# A nanobody interface on thiol peroxidase

The nanobody covers a patch of thiol peroxidase made of strands, a short helical stretch and the loops beside them, where charged and polar side chains surround a few hydrophobic ones. All structures and binding effects described here are predicted by a model, and none has been measured.

Target sequence: MKKISLLSLFLFGIMSYNSTFAQERVITRGVEVSTNGYMPEVGVMAPDFSATDKGMNEVSLSSFKGKKVVLNIFPSLDTPTCALSVRHFNADAASLENTVVLCVSKDLPFAQSRFCSTEGLDRVIPLSVFRSEDFEKNYGLVITEGPMRGLTTRAVIVIDETGKIIYRQLVKNVSEEPDYQKALERLK

Starting nanobody: QVQLVESGGGLVQAGDSLRLSCAASGRTFSIYAMAWFRQAPGKEREFVAAILLRYNVTYYADSVRGRFTISKDNAKNTVNLRMNSLKSEDTAIYYCAASVRRRFSNHDNEEEYDYWGQGTQVTVSS

Co-folded model of the target and the binder:
């Protein structure tokens, strides 16, 4: 075999490997699984997306431009860990200036009415991405393997008043809570 | 179609309060956001306050923050602007505006608003 032919095969194999891995890895129920892509990076403009509120109305992320926006992303409101995470952000959001919290999951909008805000929590808005192609395509946070496939993983994204991502956390083990203190430090 | 009618303008003294109302009629279910803009004589129209109706999220121009309050009254299909601690600089024609846009993103840009009222005069004397 000619030396040039062997070298060409080696370089071709290396290039093939580099093109196949573009996803996040998370742990669900003790098993490491992939998501459908990469979570957006700090420093970029948050990709816009449309989501569905509890009244079946569509809303865009861009509608909240001018506010600091927290995306609290979780598998479902119907699990104990997810419910606790929402309540933590509800309490913290009530104390934040110029801030809205969007609680994002694949739950159908009907489930969101069980977690409607009380009078002190109206700046926390549950949103469903159950049919949001923009969110799925651009955020890379949908679990693709195992019993939790099709649900979003657990993450926190903080977006400044101009729409730029200034903080992100992908929670490695989906059953664990986000680092709420670090997220709050970026909001100050 | 949406129609907007402002009311509540008038002549007041500096330091007084005044409440403007904007009644919406027509296809009001399609309204995503409502706002108040104002235009003083010889000046360009400027943003005052806005509200995202379904989420009760409010925005204010820096010049009015802490003095003005925008709110909604769903029973009457109205949006109100309560103006406290009025100054002579607040003298203007106040316009109500509404947006029906699916992708609304710039609350202080008048090009985002599809429907406008005729305006109501507010005059603040020293």
């Amino acid at each position: 075999m000619k030396k040039i032919s062997l070298l060409s095969l080696f370089l071709f194999g290396i290039m093939s490997y580099n093109s196949t891995f573009a996803q996040e890895r998370v742990i669900t129920r003790g098993v490491e699984v992939s998501t459908n892509g990469y979570m957006p990076e700090v420093g970029v403009m948050a990709p816009d997306f449309s989501a569905t509120d509890k009244g079946m109305n569509e809303v865009s992320l861009s509608s909240f431009k001018g506010k600091k926006v927290v995306l609290n992303i979780f598998p479902s409101l119907d699990t104990p860990t997810c419910a606790l995470s929402v309540r933590h952000f509800n309490a913290d959001a009530a104390s934040l200036e110029n801030t809205v919290v969007l609680c994002v999951s694949k739950d159908l909008p009907f489930a969101q009415s069980r977690f409607c805000s009380t009078e002190g929590l109206d700046r926390v808005i549950p949103l469903s991405v159950f049919r949001s192609e923009d969110f799925e395509k651009n955020y890379g946070l949908v679990i693709t393997e195992g019993p939790m496939r099709g649900l979003t993983t657990r993450a926190v994204i903080v977006i400044d008043e101009t729409g730029k991502i200034i903080y992100r956390q992908l929670v490695k083990n989906v059953s664990e809570e986000p680092d709420y203190q670090k997220a709050l430090e970026r909001l100050k | 179609q949406v129609q907007l009618v402002e009311s509540g303008g008038g002549l007041v003294q500096a330091g007084d309060s005044l409440r403007l109302s904007c009644a919406a009629s027509g296809r009001t279910f399609s309204i995503y956001a409502m706002a108040w803009f104002r235009q003083a004589p010889g000046k360009e129209r400027e943003f005052v306050a806005a509200i995202l109706l379904r989420y009760n999220v409010t925005y204010y121009a820096d010049s009015v923050r802490g003095r003005f309050t925008i709110s909604k009254d769903n029973a009457k299909n109205t949006v109100n602007l309560r103006m406290n601690s009025l100054k002579s600089e607040d003298t203007a024609i106040y316009y109500c505006a509404a947006s029906v846009r699916r992708r609304f993103s710039n609350h202080d840009n008048e090009e985002e608003y599809d429907y406008w009222g005729q305006g109501t005069q507010v005059t603040v004397s020293s």

Residues are numbered sequentially along each chain, without an antibody numbering scheme. At the start, the binder's CDR2 lies against target Asp53, Phe64, Lys67 and Ile125, while CDR1 and CDR3 meet target Ser63. Binder Arg103 forms salt bridges with target Asp48 and Asp134. Each variant is made from, and compared with, the best design so far, called the parent sequence.

## The loops around target Ser63 and Lys67

The first variant combines Val57 to Ile in CDR2 with Ser105 to His in CDR3. The valine rests on target Lys67 and Val100, and the serine on target Ser62. The modelled interaction is essentially unchanged, so the parent sequence stays. Ile57 also reaches target Phe64 and His105 hydrogen-bonds to Ser62, but binder Tyr59 loses its bond to the target backbone, which may offset these gains.

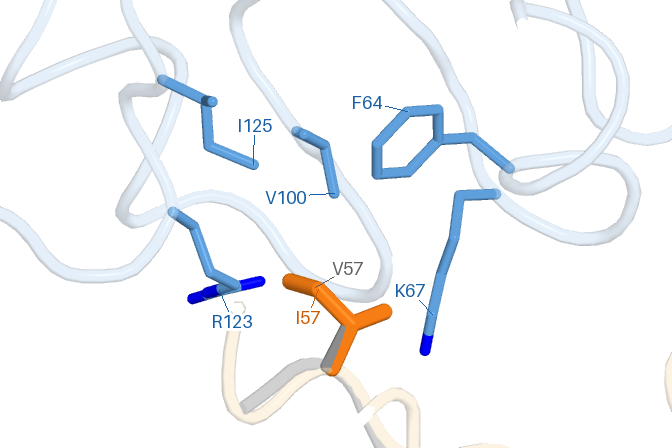
Val57 to Ile near target Phe64, Lys67 and Val100, with the old side chain gray, the new one orange and target residues blue. These views use one predicted model apiece and draw its polar contacts as dashes; the text goes by what most predictions agree on, which may be fewer bonds.

Phe104 to Lys and His107 to Phe both alter CDR3, where the backbone of Phe104 bonds to target Ser63 and His107 grazes target Lys65. The modelled interaction gets much weaker. Phe107 lies against Ser63, but Lys104 only brushes target Ser62, and the lost backbone bond may be part of the cost.

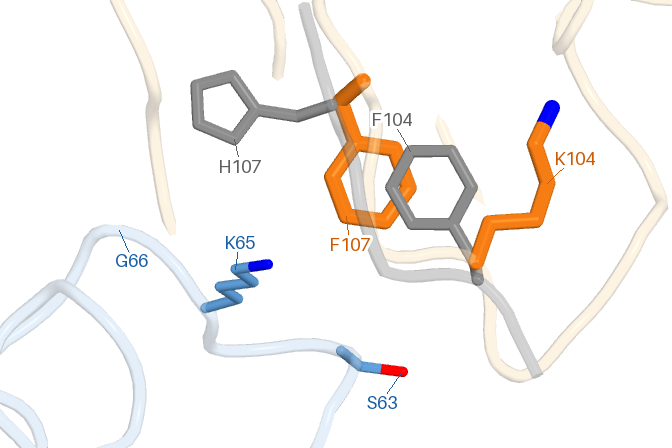
Phe104 to Lys and His107 to Phe beside target Ser63, Lys65 and Gly66.

Arg54 to His changes a CDR2 residue that leans on target Asn57. With it come Phe104 to Leu, at the backbone bond to target Ser63, and Asn106 to Tyr, at a position with no lasting contact. The result is a weaker modelled interaction. His54 keeps its neighbour and Tyr106 finds none, while position 104 again loses its bond, a plausible contributor.

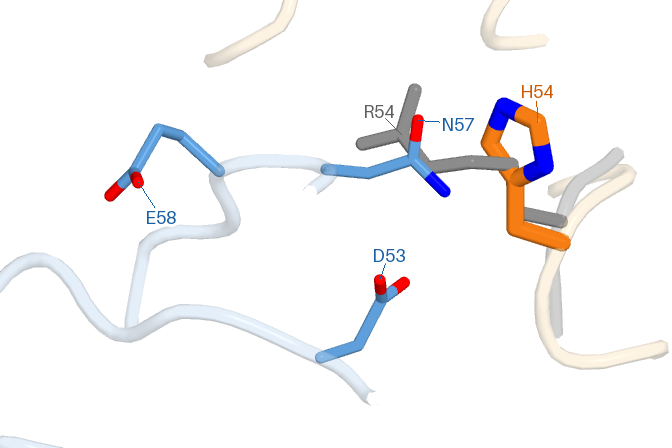
Arg54 to His near target Asp53, Asn57 and Glu58.

Tyr32 to Pro, Tyr59 to His and Phe104 to Pro replace aromatic residues in all three CDRs. Tyr32 and the Phe104 backbone bond to target Ser63, while Tyr59 bonds to the backbone of target Lys65 and covers Gly66 and Lys67. The modelled interaction weakens. Pro104 retains the backbone bond, but Pro32 loses touch with the target and His59 hardly reaches it, so the loss of the tyrosine contacts is a likely cause.

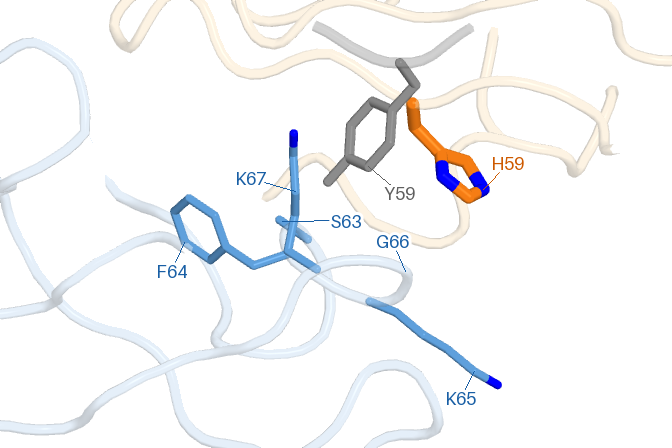
Tyr59 to His beside target residues Ser63 through Lys67.

Tyr59 to Trp enlarges the ring over target Gly66 and Lys67, and Arg101 to Asn changes a CDR3 residue with no stable contact. The modelled interaction gets stronger, and this variant becomes the parent sequence. The pose shifts: Trp59 lies on target Phe64 and Lys67, Asn101 grazes target Asn57, and binder Tyr32 trades its bond to target Ser63 for one to Asp53. The broad indole probably suits the phenyl ring and the lysine's aliphatic stem, although the two mutations cannot be separated.

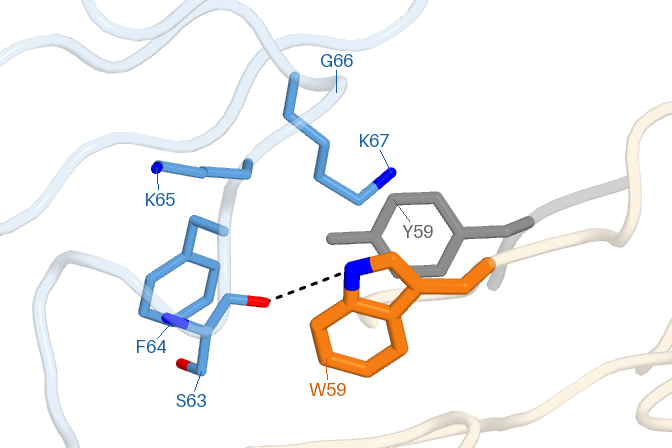
Tyr59 to Trp alongside target Phe64, Lys65 and Lys67.

## CDR3 and CDR1 along the target strand

Arg103 to Trp, Phe104 to Thr and Asn106 to Gly are introduced together. In the shifted pose, Arg103 rests on target Glu58, Phe104 pairs its backbone with that of Glu58, and Asn106 has no regular partner. Again the modelled interaction strengthens, and all three mutations are carried forward. Trp103 pairs with the backbone of target Glu58 and Ser60, hydrogen-bonds to Ser63 and lies against Phe64. Thr104 bonds to Ser60, Gly106 skims Ser63, and binder Asn101 gains a backbone bond to Glu58. This strand-like pairing probably holds CDR3 more firmly.

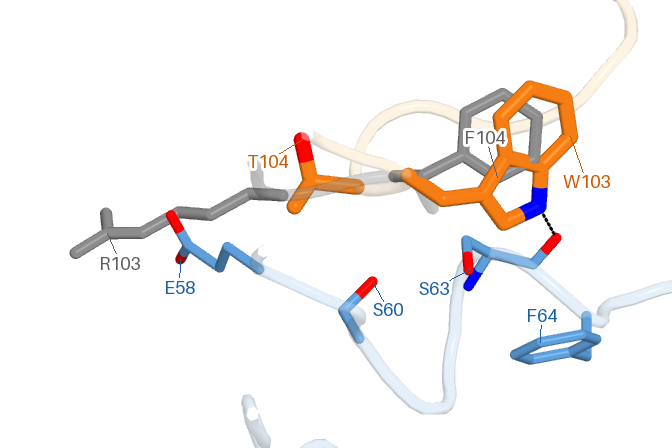
Arg103 to Trp and Phe104 to Thr near target Glu58, Ser60, Ser63 and Phe64, with the old binder overlaid on the new pose.

Tyr32 to Val shrinks a side chain touching target Asn57 and Val59, and Arg54 to Ser removes a positive charge pressed against target Lys54. The modelled interaction is stronger, making this the new parent sequence. Val32 still meets Asn57, Ser54 has little contact, and binder Tyr55 settles against target Asp53 and Lys54. Relief of charge repulsion is a reasonable explanation, though the valine may contribute.

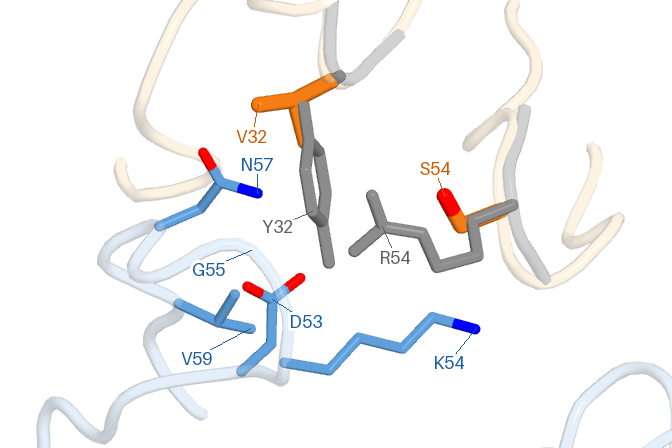
Tyr32 to Val and Arg54 to Ser near target Asp53, Lys54, Asn57 and Val59.

## CDR2 and its neighbours near target Asp53 and Arg123

Ser54 to Ile, at a light contact with target Lys54, is paired with Tyr55 to Leu. The tyrosine hydrogen-bonds to target Asp53, lies against Lys54 and Ile125, and pairs its backbone with Arg123. A far weaker modelled interaction follows. Ile54 rests on Lys54 and Leu55 still touches Asp53 and Ile125, but both bonds at position 55 vanish, along with that of binder Asn56 to target Asp122. Hydrophobic contact alone seems a poor substitute for the tyrosine.

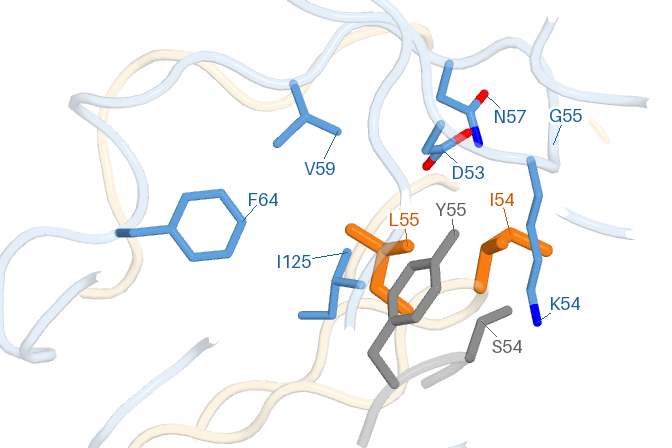
Tyr55 to Leu and Ser54 to Ile near target Asp53, Lys54, Phe64 and Ile125.

Tyr55 to Lys and Asn56 to Arg put positive charges where the parent sequence bonds to target Asp53 and Asp122, respectively. The modelled interaction weakens sharply. Arg56 forms a salt bridge with Asp122, and Lys55 bonds to the backbone of target Leu121 and Val124 but leaves Asp53. The new polar contacts apparently do not make up for the ring and its hydroxyl.

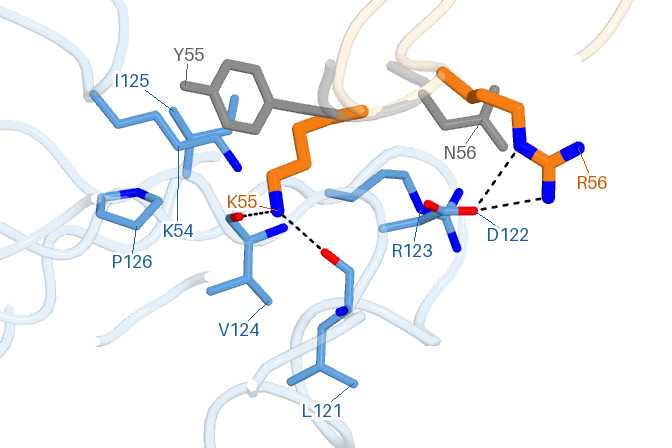
Tyr55 to Lys and Asn56 to Arg among target Lys54 and Leu121 through Pro126.

Another variant carries Tyr55 to Ser, at the target Asp53 contact, with Asn101 to Asp and Arg102 to Gly. Asn101 pairs with the backbone of target Glu58, and Arg102 brushes Asn57 and Glu58. The modelled interaction is much weaker, and the binder cannot be placed reliably. No contacts can be read, but serine is probably too short to stand in for tyrosine.

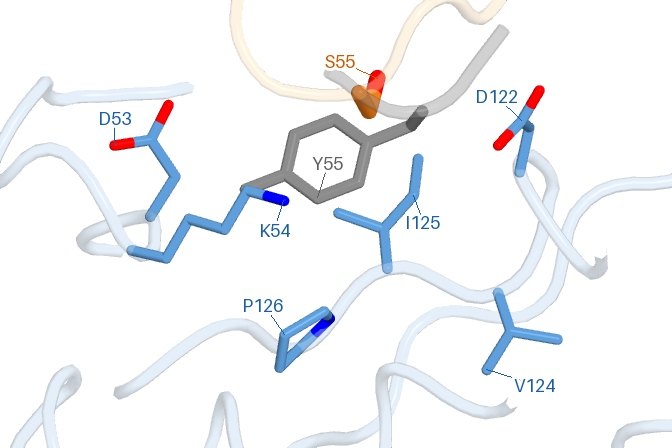
Tyr55 to Ser near target Asp53, Lys54 and Ile125.

Thr58 to Tyr changes a CDR2 residue whose backbone bonds to target Lys67, and Ser105 to Phe changes one at the fringe of target Ser63 and Lys65. There is no appreciable change in the modelled interaction, and the parent sequence is retained. Both positions keep the same contacts, suggesting that the added rings find little to engage.

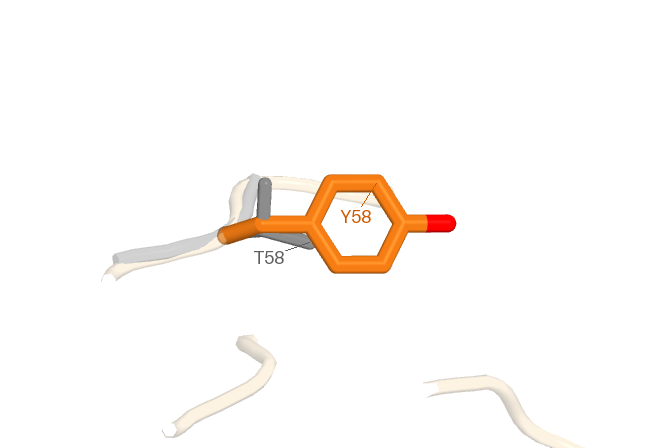
Thr58 to Tyr, with no target residue close enough to be drawn.

Val32 to Glu and Tyr55 to Arg introduce charges at the contacts with target Asn57 and with target Asp53 and Ile125, respectively. The modelled interaction becomes far weaker, with no dependable pose. The glutamate's part is unknown, but the result fits the earlier variants lacking Tyr55.

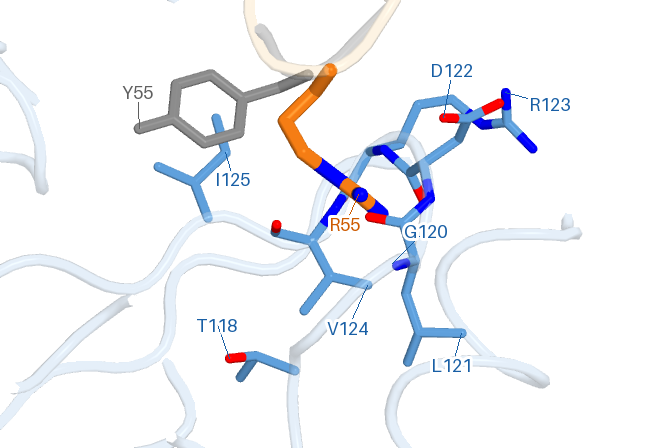
Tyr55 to Arg near target Asp122, Arg123 and Ile125, with the variant overlaid on the earlier design's pose.

## CDR3 and CDR2 from target Glu58 to Lys67

Trp59 to Tyr restores the starting residue over target Phe64 and Lys67. It accompanies Asn101 to Ser, at the backbone bond to target Glu58, and Gly106 to Arg, just beside target Ser63. The modelled interaction weakens greatly and the pose is uncertain. The smaller ring may suit the shifted interface less well, but contacts offer no way to divide the loss.

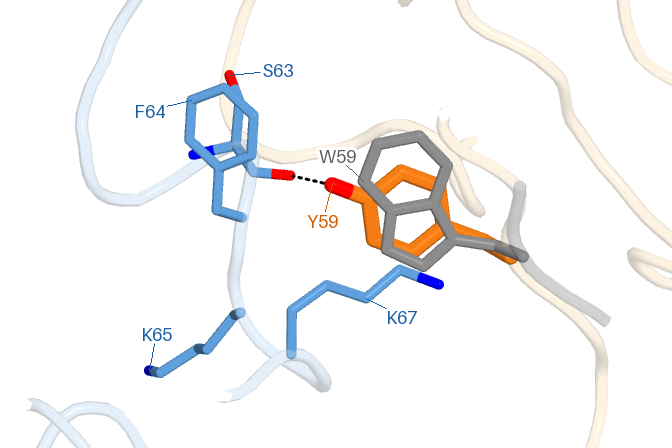
Trp59 to Tyr beside target Ser63, Phe64, Lys65 and Lys67.

Asn101 to His and Gly106 to His place rings at those same contacts with target Glu58 and Ser63. This gives a much weaker modelled interaction. Neither histidine keeps hold of the target, and binder Trp103 loses its backbone pairing with target Ser60. The larger side chains may distort the loop.

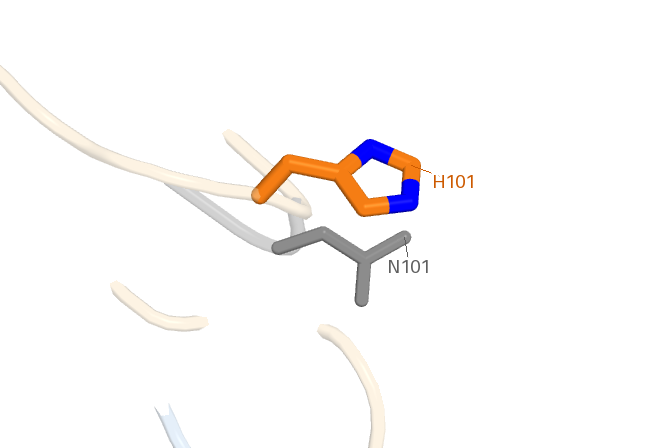
Asn101 to His, with the old binder overlaid on the new pose and no target residue close enough to be drawn.

Arg102 to Pro alters a glancing contact with target Asn57 and Glu58, and Gly106 to Lys alters the one with target Ser63. The modelled interaction falls far below that of the parent sequence. Pro102 sits closer to the strand, but Lys106 makes no lasting contact and binder Asn101 loses its bond to Glu58. Either the rigid proline or the loss of flexible glycine could disturb the loop's shape.

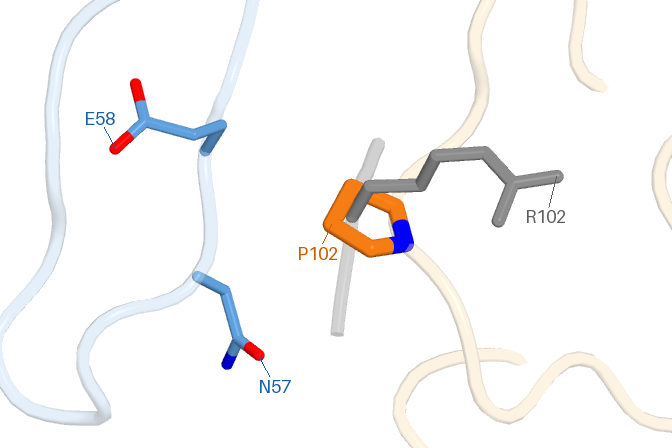
Arg102 to Pro beside target Asn57 and Glu58.

Asn101 to Arg, Trp103 to Arg and Thr104 to Phe return three starting residues to the segment that bonds with target Glu58, Ser60 and Ser63. The modelled interaction gets much weaker. The pose moves, and although Phe104 regains its backbone bond to Ser63, Arg101 is out of contact and Arg103 only skims target Ser50 and Ser60. Loss of the strand pairing is the likely reason.

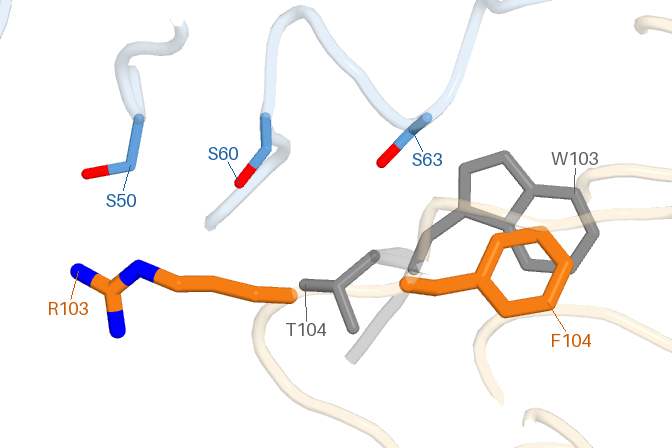
Trp103 to Arg and Thr104 to Phe near target Ser50, Ser60 and Ser63, with the old binder overlaid on the new pose.

Thr58 to Arg and Asn101 to Asp change residues whose backbones bond to target Lys67 and Glu58, respectively. The modelled interaction holds about level, and the parent sequence stays. Both bonds survive, presumably because they use the main chain and aspartate is close to asparagine in shape. Asp101 is therefore unlikely to explain, by itself, the loss seen when it accompanied Ser55 and Gly102.

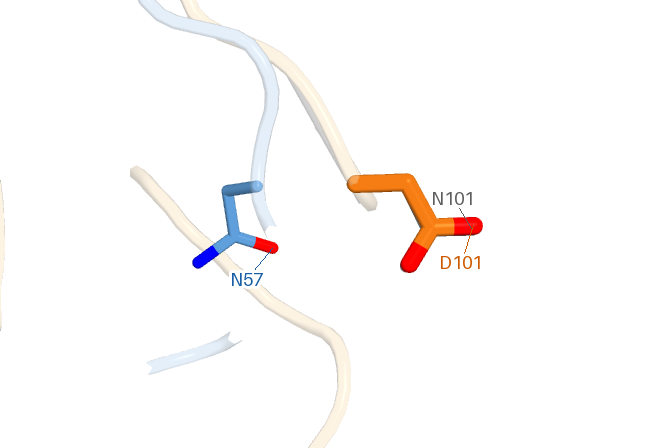
Asn101 to Asp beside target Asn57.

## What the target asks of a binder

The best design overall is the variant that introduced Val32 and Ser54, and it also carries Trp59, Asn101, Trp103, Thr104 and Gly106. Its pose is predicted with confidence, and its modelled interaction is far stronger than that of the starting nanobody.

Final nanobody: QVQLVESGGGLVQAGDSLRLSCAASGRTFSIVAMAWFRQAPGKEREFVAAILLSYNVTWYADSVRGRFTISKDNAKNTVNLRMNSLKSEDTAIYYCAASVNRWTSGHDNEEEYDYWGQGTQVTVSS

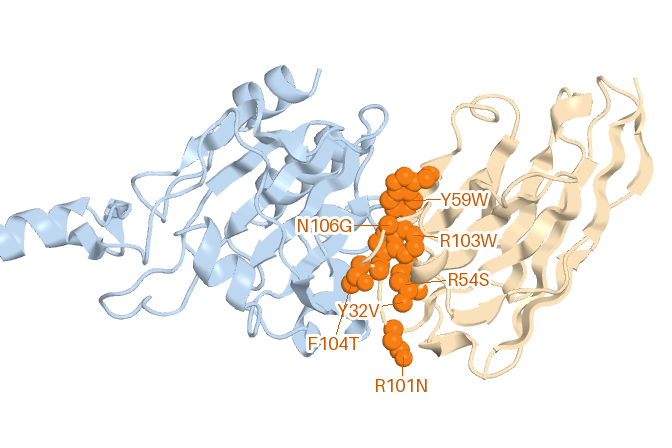
The final complex, with the target pale blue, the binder pale orange and side chains that differ from the start as orange spheres.

In CDR2, the predictions favor tyrosine at binder position 55, bonding to target Asp53 and lying against Ile125, and tryptophan at 59, over target Phe64 and Lys67. Binder Asn56 adds a bond to target Asp122. A small, uncharged residue appears to suit position 54 beside target Lys54, while valine suffices at 32 in CDR1. Positions 58 and 105 tolerate larger side chains without predicted gain.

In CDR3, they favor a loop that pairs with the backbone of target Glu58 and Ser60, with asparagine or aspartate at 101, tryptophan at 103, threonine at 104 and glycine at 106. Binder His107 and Asp108 meet target Lys65, the latter through a salt bridge.

The predictions argue against replacing Tyr55, placing a positive charge beside target Lys54, or putting bulky residues at binder positions 101 and 106. Because every variant combines mutations, these preferences are inferred from patterns and are not isolated effects.